# Side-chain substitutions in a minibinder against a Bacteroidota GIY-YIG domain protein

The surface covered by the binder was a patchwork of loops, helices and a short stretch of strand, rich in arginine and lysine and interspersed with polar, acidic and aromatic side chains. It belonged to a GIY-YIG domain-containing protein from Bacteroidota, and the sequence used may represent a single domain. All structures and binding outcomes here were computed, and none was measured experimentally.

Target sequence: MKLDTVDILGQSEKFLLKAARQISKITINPLAEVSFHSSEFRNKVILKDYSDKIPQSKRPLIYIISLQTKAVLPALIRNFEEYHRTNIQRTKNVDRVNLARHNKTASKVLYVGSSTTDFRTRIKNHLGTEGIRTYSMHLCKWDNGLDYNLNISAFELIGENTEKIDRFLVEIIEQQFWEELRPVFGKKSGL

Starting sequence of the 63-residue minibinder: SFFKSYDQAADFFHFLVRLFFPDIGTKKQFDELQKKFNEEFGLDLLFDYDPDSWPDFDLEDLF

Predicted complex (target, then binder):
Amino acid sequence: MKLDTVDILGQSEKFLLKAARQISKITINPLAEVSFHSSEFRNKVILKDYSDKIPQSKRPLIYIISLQTKAVLPALIRNFEEYHRTNIQRTKNVDRVNLARHNKTASKVLYVGSSTTDFRTRIKNHLGTEGIRTYSMHLCKWDNGLDYNLNISAFELIGENTEKIDRFLVEIIEQQFWEELRPVFGKKSGL
Amino acid sequence: SFFKSYDQAADFFHFLVRLFFPDIGTKKQFDELQKKFNEEFGLDLLFDYDPDSWPDFDLEDLF
Repeated sequence: MKLDTVDILGQSEKFLLKAARQISKITINPLAEVSFHSSEFRNKVILKDYSDKIPQSKRPLIYIISLQTKAVLPALIRNFEEYHRTNIQRTKNVDRVNLARHNKTASKVLYVGSSTTDFRTRIKNHLGTEGIRTYSMHLCKWDNGLDYNLNISAFELIGENTEKIDRFLVEIIEQQFWEELRPVFGKKSGL
Repeated sequence: SFFKSYDQAADFFHFLVRLFFPDIGTKKQFDELQKKFNEEFGLDLLFDYDPDSWPDFDLEDLF
């Protein structure tokens, strides 16, 4: 089979132009801003109450998890690195926690992500109160009782005429949030 | 081993997921690829199918 490389480049350009037009018609609306103290998710008996603080949406979300201050960050990172070293040496893989990567940046922003399905579950993964097999921060598994305040900001992505937004476009927008915020944890979204 | 670290292996696995499945694929496809990857490299990765949680890759880190 002979490949038409000029046509391939032309179709690629057409795809990018279409994506650019679609992005220009997306609205990014603030959905919620919520705060937690770390003690709220250390108390495993009070799971329902803090879950109710987490908003829900059926739209694609971009979210930002940040510290109120950077003061706790060095201790938090030290605890993460110690836990990660032990975690990857666990002999039963069902016991391992799939931790987000530590970037070599100093920021109040801990994580930037997207959710296209269940935002509450996604946030619970990051807090460490739900599941261990998805890439997430899983904070309470390793924060070792440190006191800190988290802020979670969520934004809805709304397409023109309520059209479904392609996952590819959500990832492009998420990547721009990531580049701007340079979070401590989590690799940027892949294209 | 082929990988310098557990983290490098996990990153490369997720790179292959994105490479082989031009969309997000299916849970079955993801689970099958993970099983084959573990067998090929003597690893025991255990990730759930959850496209919202997938890390990106940095081509500079692969080279």

The binder met the target mainly through its first helix and a long, aspartate-rich loop. Each variant was built on the running best, initially the starting design, and compared with it.

## 1. A10->V/L46->I

With A10->V/L46->I, the binder was predicted to bind far less readily. Binder A10, in the first helix, had only grazed target R101 and Y135. Loop residue L46 had rested against target N93, V94 and R133, with a backbone hydrogen bond to N98. Both replacements branch close to the backbone and may have fitted poorly, but the variant could not be placed reliably and was set aside.

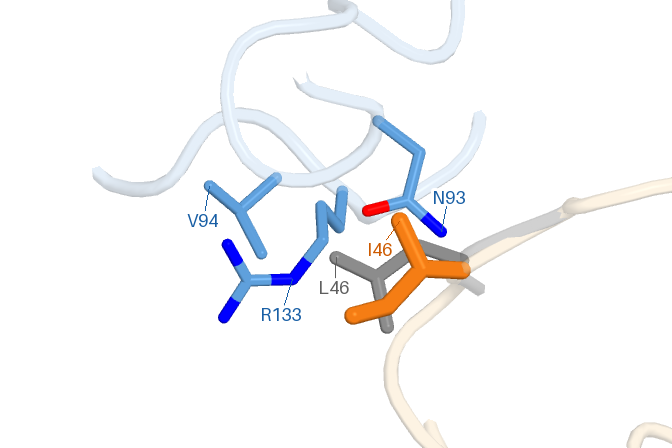
L46->I beside target N93, V94 and R133, with the old side chain gray, the new one orange and target residues blue. Here and below, any dashes link polar atoms that lie close in one sampled model; the discussion ignores those that don't recur across predictions.

## 2. D11->M/D48->G

D11->M/D48->G was computed to be unfavorable. Binder D11, in the helix, had formed a salt bridge with target R101, while loop residue D48 lay against target R133, their backbones hydrogen-bonded. Methionine removed a charge, and glycine may have loosened the loop. The modelled arrangement was too uncertain to test either explanation.

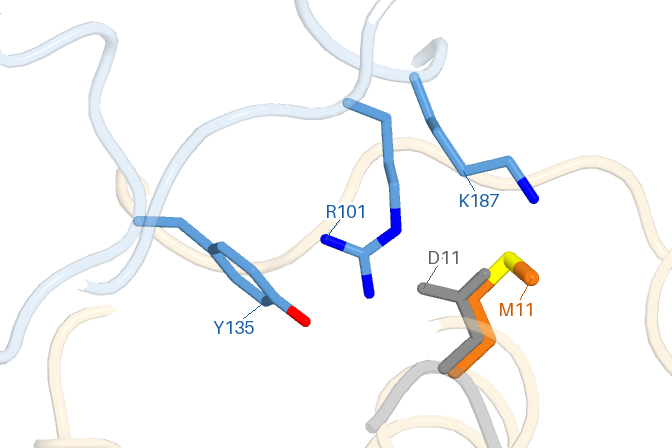
D11->M near target R101, Y135 and K187, with the variant overlaid on the earlier pose.

## 3. D11->S/D52->E

For D11->S/D52->E, predicted binding suffered severely. Binder loop residue D52 had nestled against target S115, hydrogen-bonded to T116 and T117, and paired with R167. Glutamate kept the charge but may have reached too far for this network, while serine at position 11 could not form a salt bridge. No dependable complex emerged.

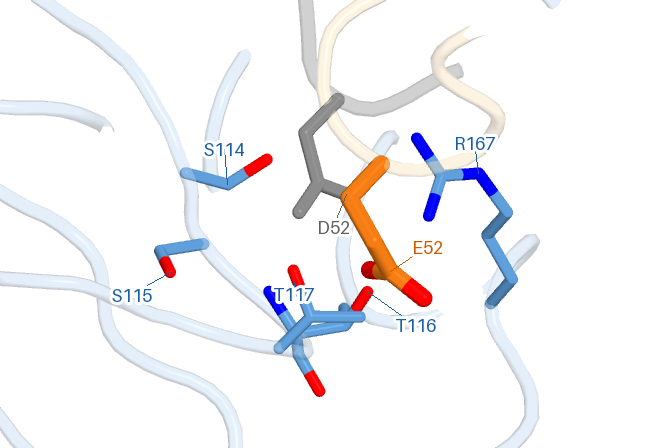
D52->E near target S115, T116, T117 and R167, with the variant overlaid on the earlier pose.

## 4. Y6->P/H14->F

Y6->P/H14->F left predicted affinity greatly diminished versus the running best. In the binder's helix, Y6 had touched target I88, and H14 had leaned on target Y135. Proline may have disturbed the helix, and phenylalanine lacks histidine's polar nitrogens, although the uncertain placement left the cause open.

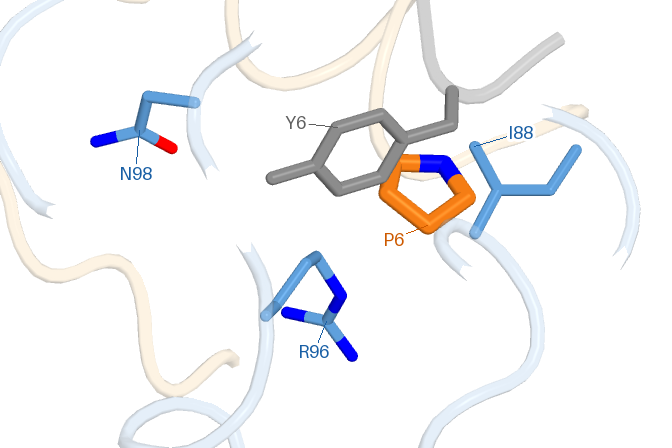
Y6->P near target I88, R96 and N98.

## 5. D7->R/D50->Y

Carrying D7->R/D50->Y, the binder was expected to bind less readily. Its helix residue D7 had engaged target H84 by a hydrogen bond and R101 by a salt bridge, and its loop residue D50 had lain against T134. Trading acids for a positive charge and a bulky ring plausibly suited this basic surface poorly. The new contacts could not be established.

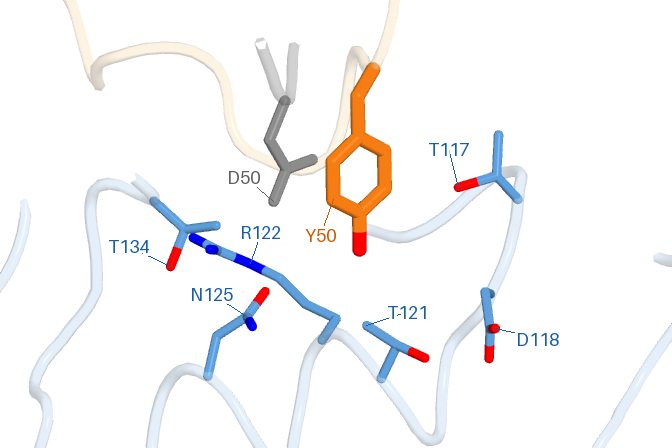
D50->Y near target T117, R122, N125 and T134.

## 6. L46->V/P55->F

L46->V/P55->F was unfavorable in the prediction. Binder V46 kept leucine's contacts, but loop position 55 left target Y135 and K187 and, as phenylalanine, met R167 and E171. The binder shifted, losing the D7 hydrogen bonds to target H84 and R101 and the D44 salt bridge to R96. Removing the rigid proline may have reshaped the loop, though valine could also have contributed.

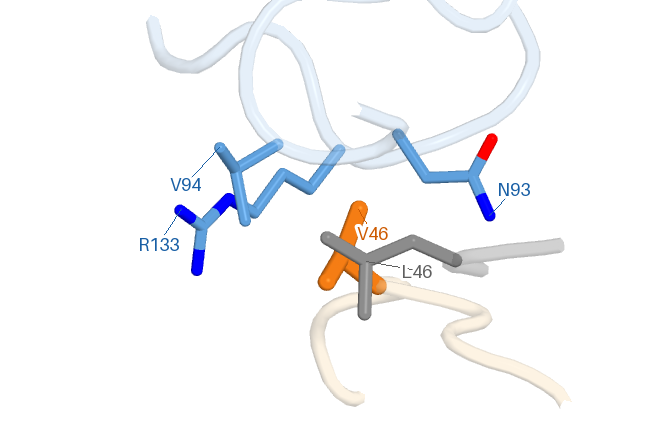
L46->V beside target N93, V94 and R133.

## 7. L46->F/D56->L

With L46->F/D56->L, predicted binding improved. Binder F46 kept leucine's partners and added a backbone hydrogen bond to target R133. Loop residue D56 had lain along target K187, K188 and S189, whereas L56 reached the helix bearing E171, E174 and Q175 and made backbone hydrogen bonds with K187 and S189. Leucine could plausibly rest on the aliphatic stems of these glutamates, which would repel an aspartate.

Binder D11 also gained contact with target G190 and L191, while the salt bridges from binder D7 to R101 and binder D61 to K187 disappeared. Neither substitution could be credited alone, and both entered the running best.

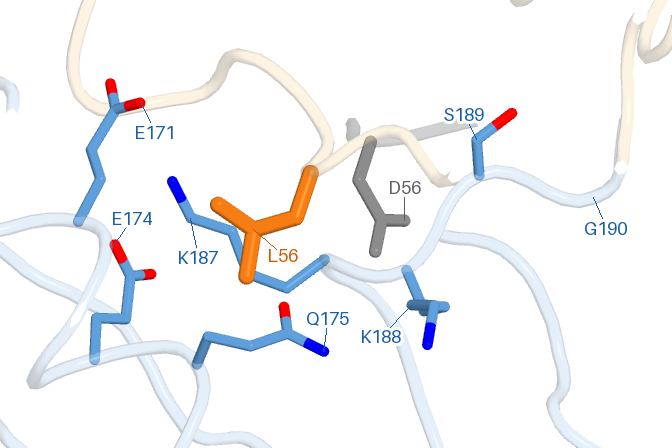
D56->L among target E171, E174, Q175, K187 and S189.

## 8. D11->N/F46->D

D11->N/F46->D sharply reduced predicted affinity relative to the new running best. Asparagine removed the charge that binder D11 offered target R101. Aspartate at binder position 46 put a short, charged group where a ring had covered target V94, probably sacrificing nonpolar contact. The model found no convincing placement, and the variant was dropped.

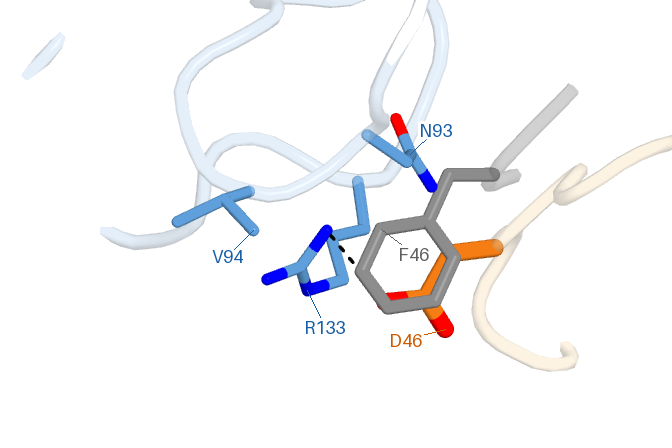
F46->D beside target N93, V94 and R133.

## 9. F46->L/F47->V

Given F46->L/F47->V, the binder was predicted to bind far more readily. The restored L46 resumed its original contacts. Next to it in the binder's loop, F47 had touched target N98 and Y135, whereas V47 touched only Y135. The smaller residue may have let the helix settle closer, since binder D7 now hydrogen-bonded to Y135, A10 pressed against it, and Y6 reached target N93.

The gain came despite the loss of salt bridges from binder D11 to R101 and binder D44 to R96. Although the effects of the substitutions were not separated, phenylalanine at position 46 was evidently dispensable. This variant became the running best.

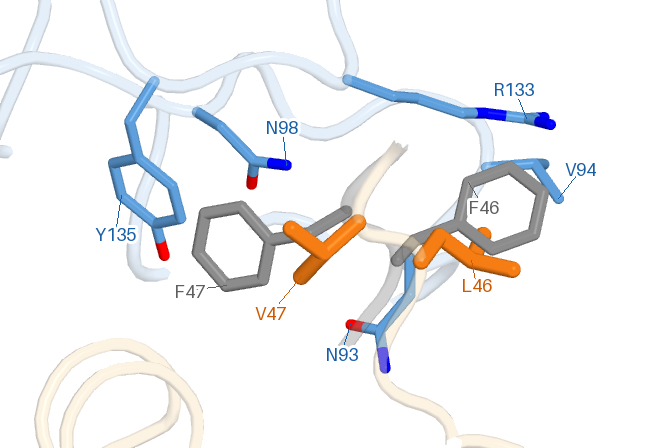
F46->L/F47->V near target N93, V94, N98, R133 and Y135.

## 10. D23->W/D52->K

D23->W/D52->K was computed to be highly unfavorable. Binder D52 had been hydrogen-bonded to target S115, T116, T117 and K187, lying against R122 and paired with R167. Lysine would probably be repelled by those arginines. Tryptophan added bulk at binder loop position 23, which had only brushed R167. The resulting complex was too uncertain to interpret.

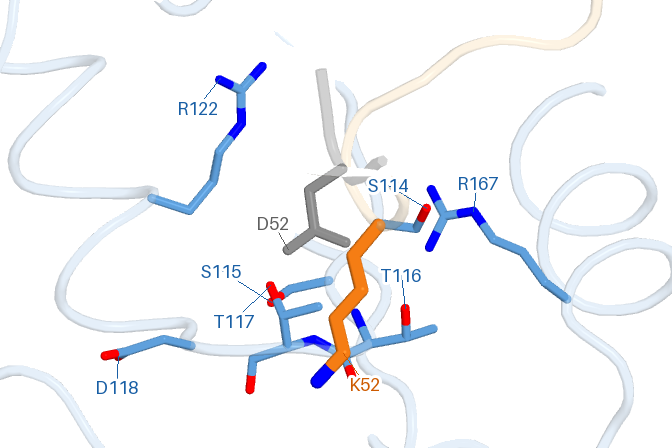
D52->K near target S115, T117, R122 and R167, with the variant overlaid on the earlier pose.

## 11. F12->L/D52->L

For F12->L/D52->L, modelled binding suffered heavily. Binder F12, in the helix, had made nonpolar contact with target L191, which leucine might cover less fully. At position 52, leucine offered neither charge nor side-chain hydrogen bonds to a strongly polar site. The binder's position was again unresolved.

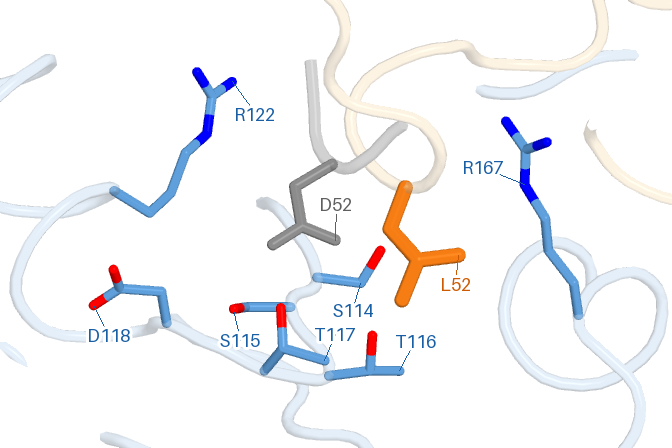
D52->L near target S115, T117, R122 and R167.

## 12. H14->N/D52->S

H14->N/D52->S left expected affinity far below the running best, with no trustworthy placement. Asparagine removed the binder ring that had rested on target Y135, and serine was short and uncharged beside target R167. Longer, positive, nonpolar and smaller replacements for D52 had all fared badly, suggesting a need for both its length and its charge, although each came with another substitution.

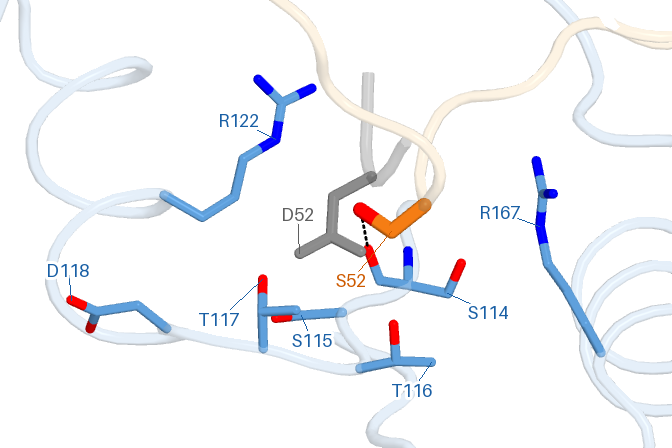
D52->S near target S115, T117, R122 and R167.

## 13. R18->L/D58->R

With R18->L/D58->R, the binder was predicted to bind much less readily. Its helix residue R18 had formed a salt bridge with target E171, and its loop residue D58 another with K188. L18 merely skimmed target R167, and R58 found no stable partner. Binder D52 also lost its pairing with R167, and F12 left L191. A new salt bridge from binder D11 to target K187 apparently did not compensate.

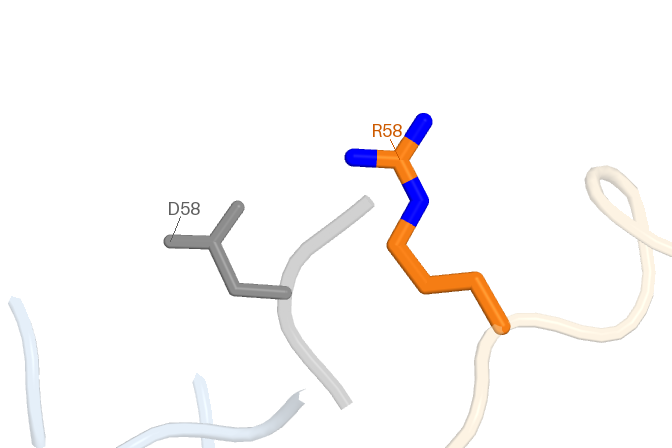
D58->R, with the old binder overlaid on the new pose and no target residue near enough to draw.

## 14. D11->Q/L46->K

D11->Q/L46->K was strongly unfavorable in the model. Binder Q11 lost aspartate's hydrogen bond to the backbone of target G190 and barely reached L191. K46 kept target V94, R133 and N98 but lost N93, and its positive charge may have sat poorly beside R133. The contacts from binder F12 to L191 and binder D52 to R167 also disappeared.

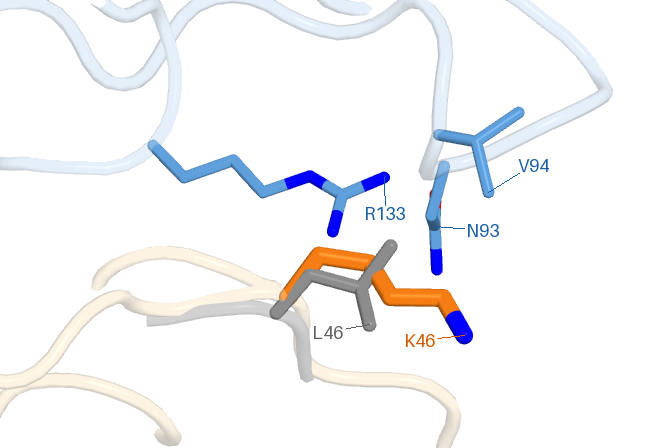
L46->K beside target N93, V94 and R133.

## 15. Y6->M/I24->Q

For Y6->M/I24->Q, predicted binding suffered markedly. Binder Y6 had lain against target N93 and R96 and hydrogen-bonded to N98, whereas methionine, lacking the ring and hydroxyl, retained only R96. In a binder loop, Q24 touched target R167 more firmly than isoleucine had. The lost tyrosine contacts were the more evident explanation, though the substitutions were not tested apart.

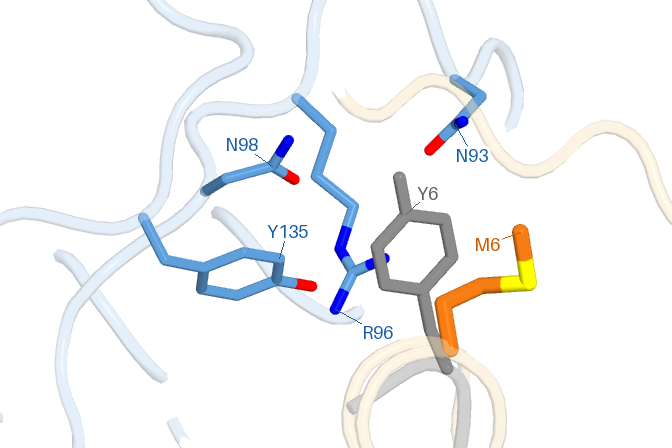
Y6->M near target N93, R96, N98 and Y135.

## The best design and the preferences of the target

Variant 9 was the best overall. It differed from the start only by F47->V/D56->L and was predicted to bind far better, with a confidently modelled interface.

Its sequence: SFFKSYDQAADFFHFLVRLFFPDIGTKKQFDELQKKFNEEFGLDLLVDYDPDSWPLFDLEDLF

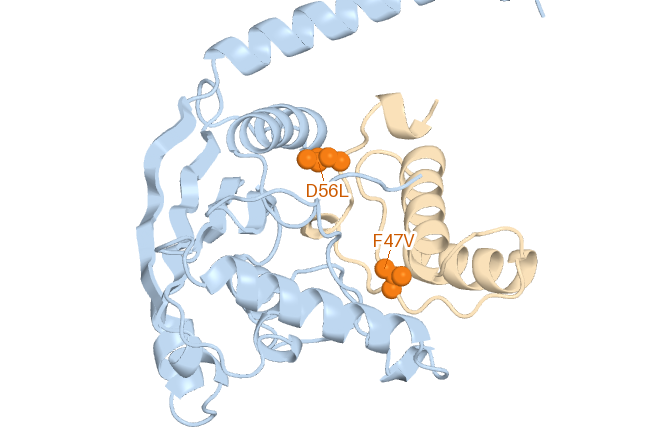
The final complex, with the target pale blue, the binder pale orange and the side chains that differ from the start as orange spheres.

Because substitutions were paired, preferences at individual positions remained inferences. In the binder's loop, the predictions favored leucine at 46 against target N93, V94 and R133, the compact valine at 47 against Y135, and leucine at 56 against E171, E174, Q175 and W178. They favored aspartate at 52 between target S115, T117 and R167, supported by aspartates at 50 and 58 facing R122 and K188. In the binder's helix, they favored Y6 beside target N98, D7, A10 and H14 around Y135, D11 and F12 toward G190 and L191, and R18 opposite E171.

The predictions argued against replacing binder D11 or D52, putting charged or beta-branched residues at 46, exchanging P55 for a bulky ring, and introducing positive charges opposite the target's arginines and lysines.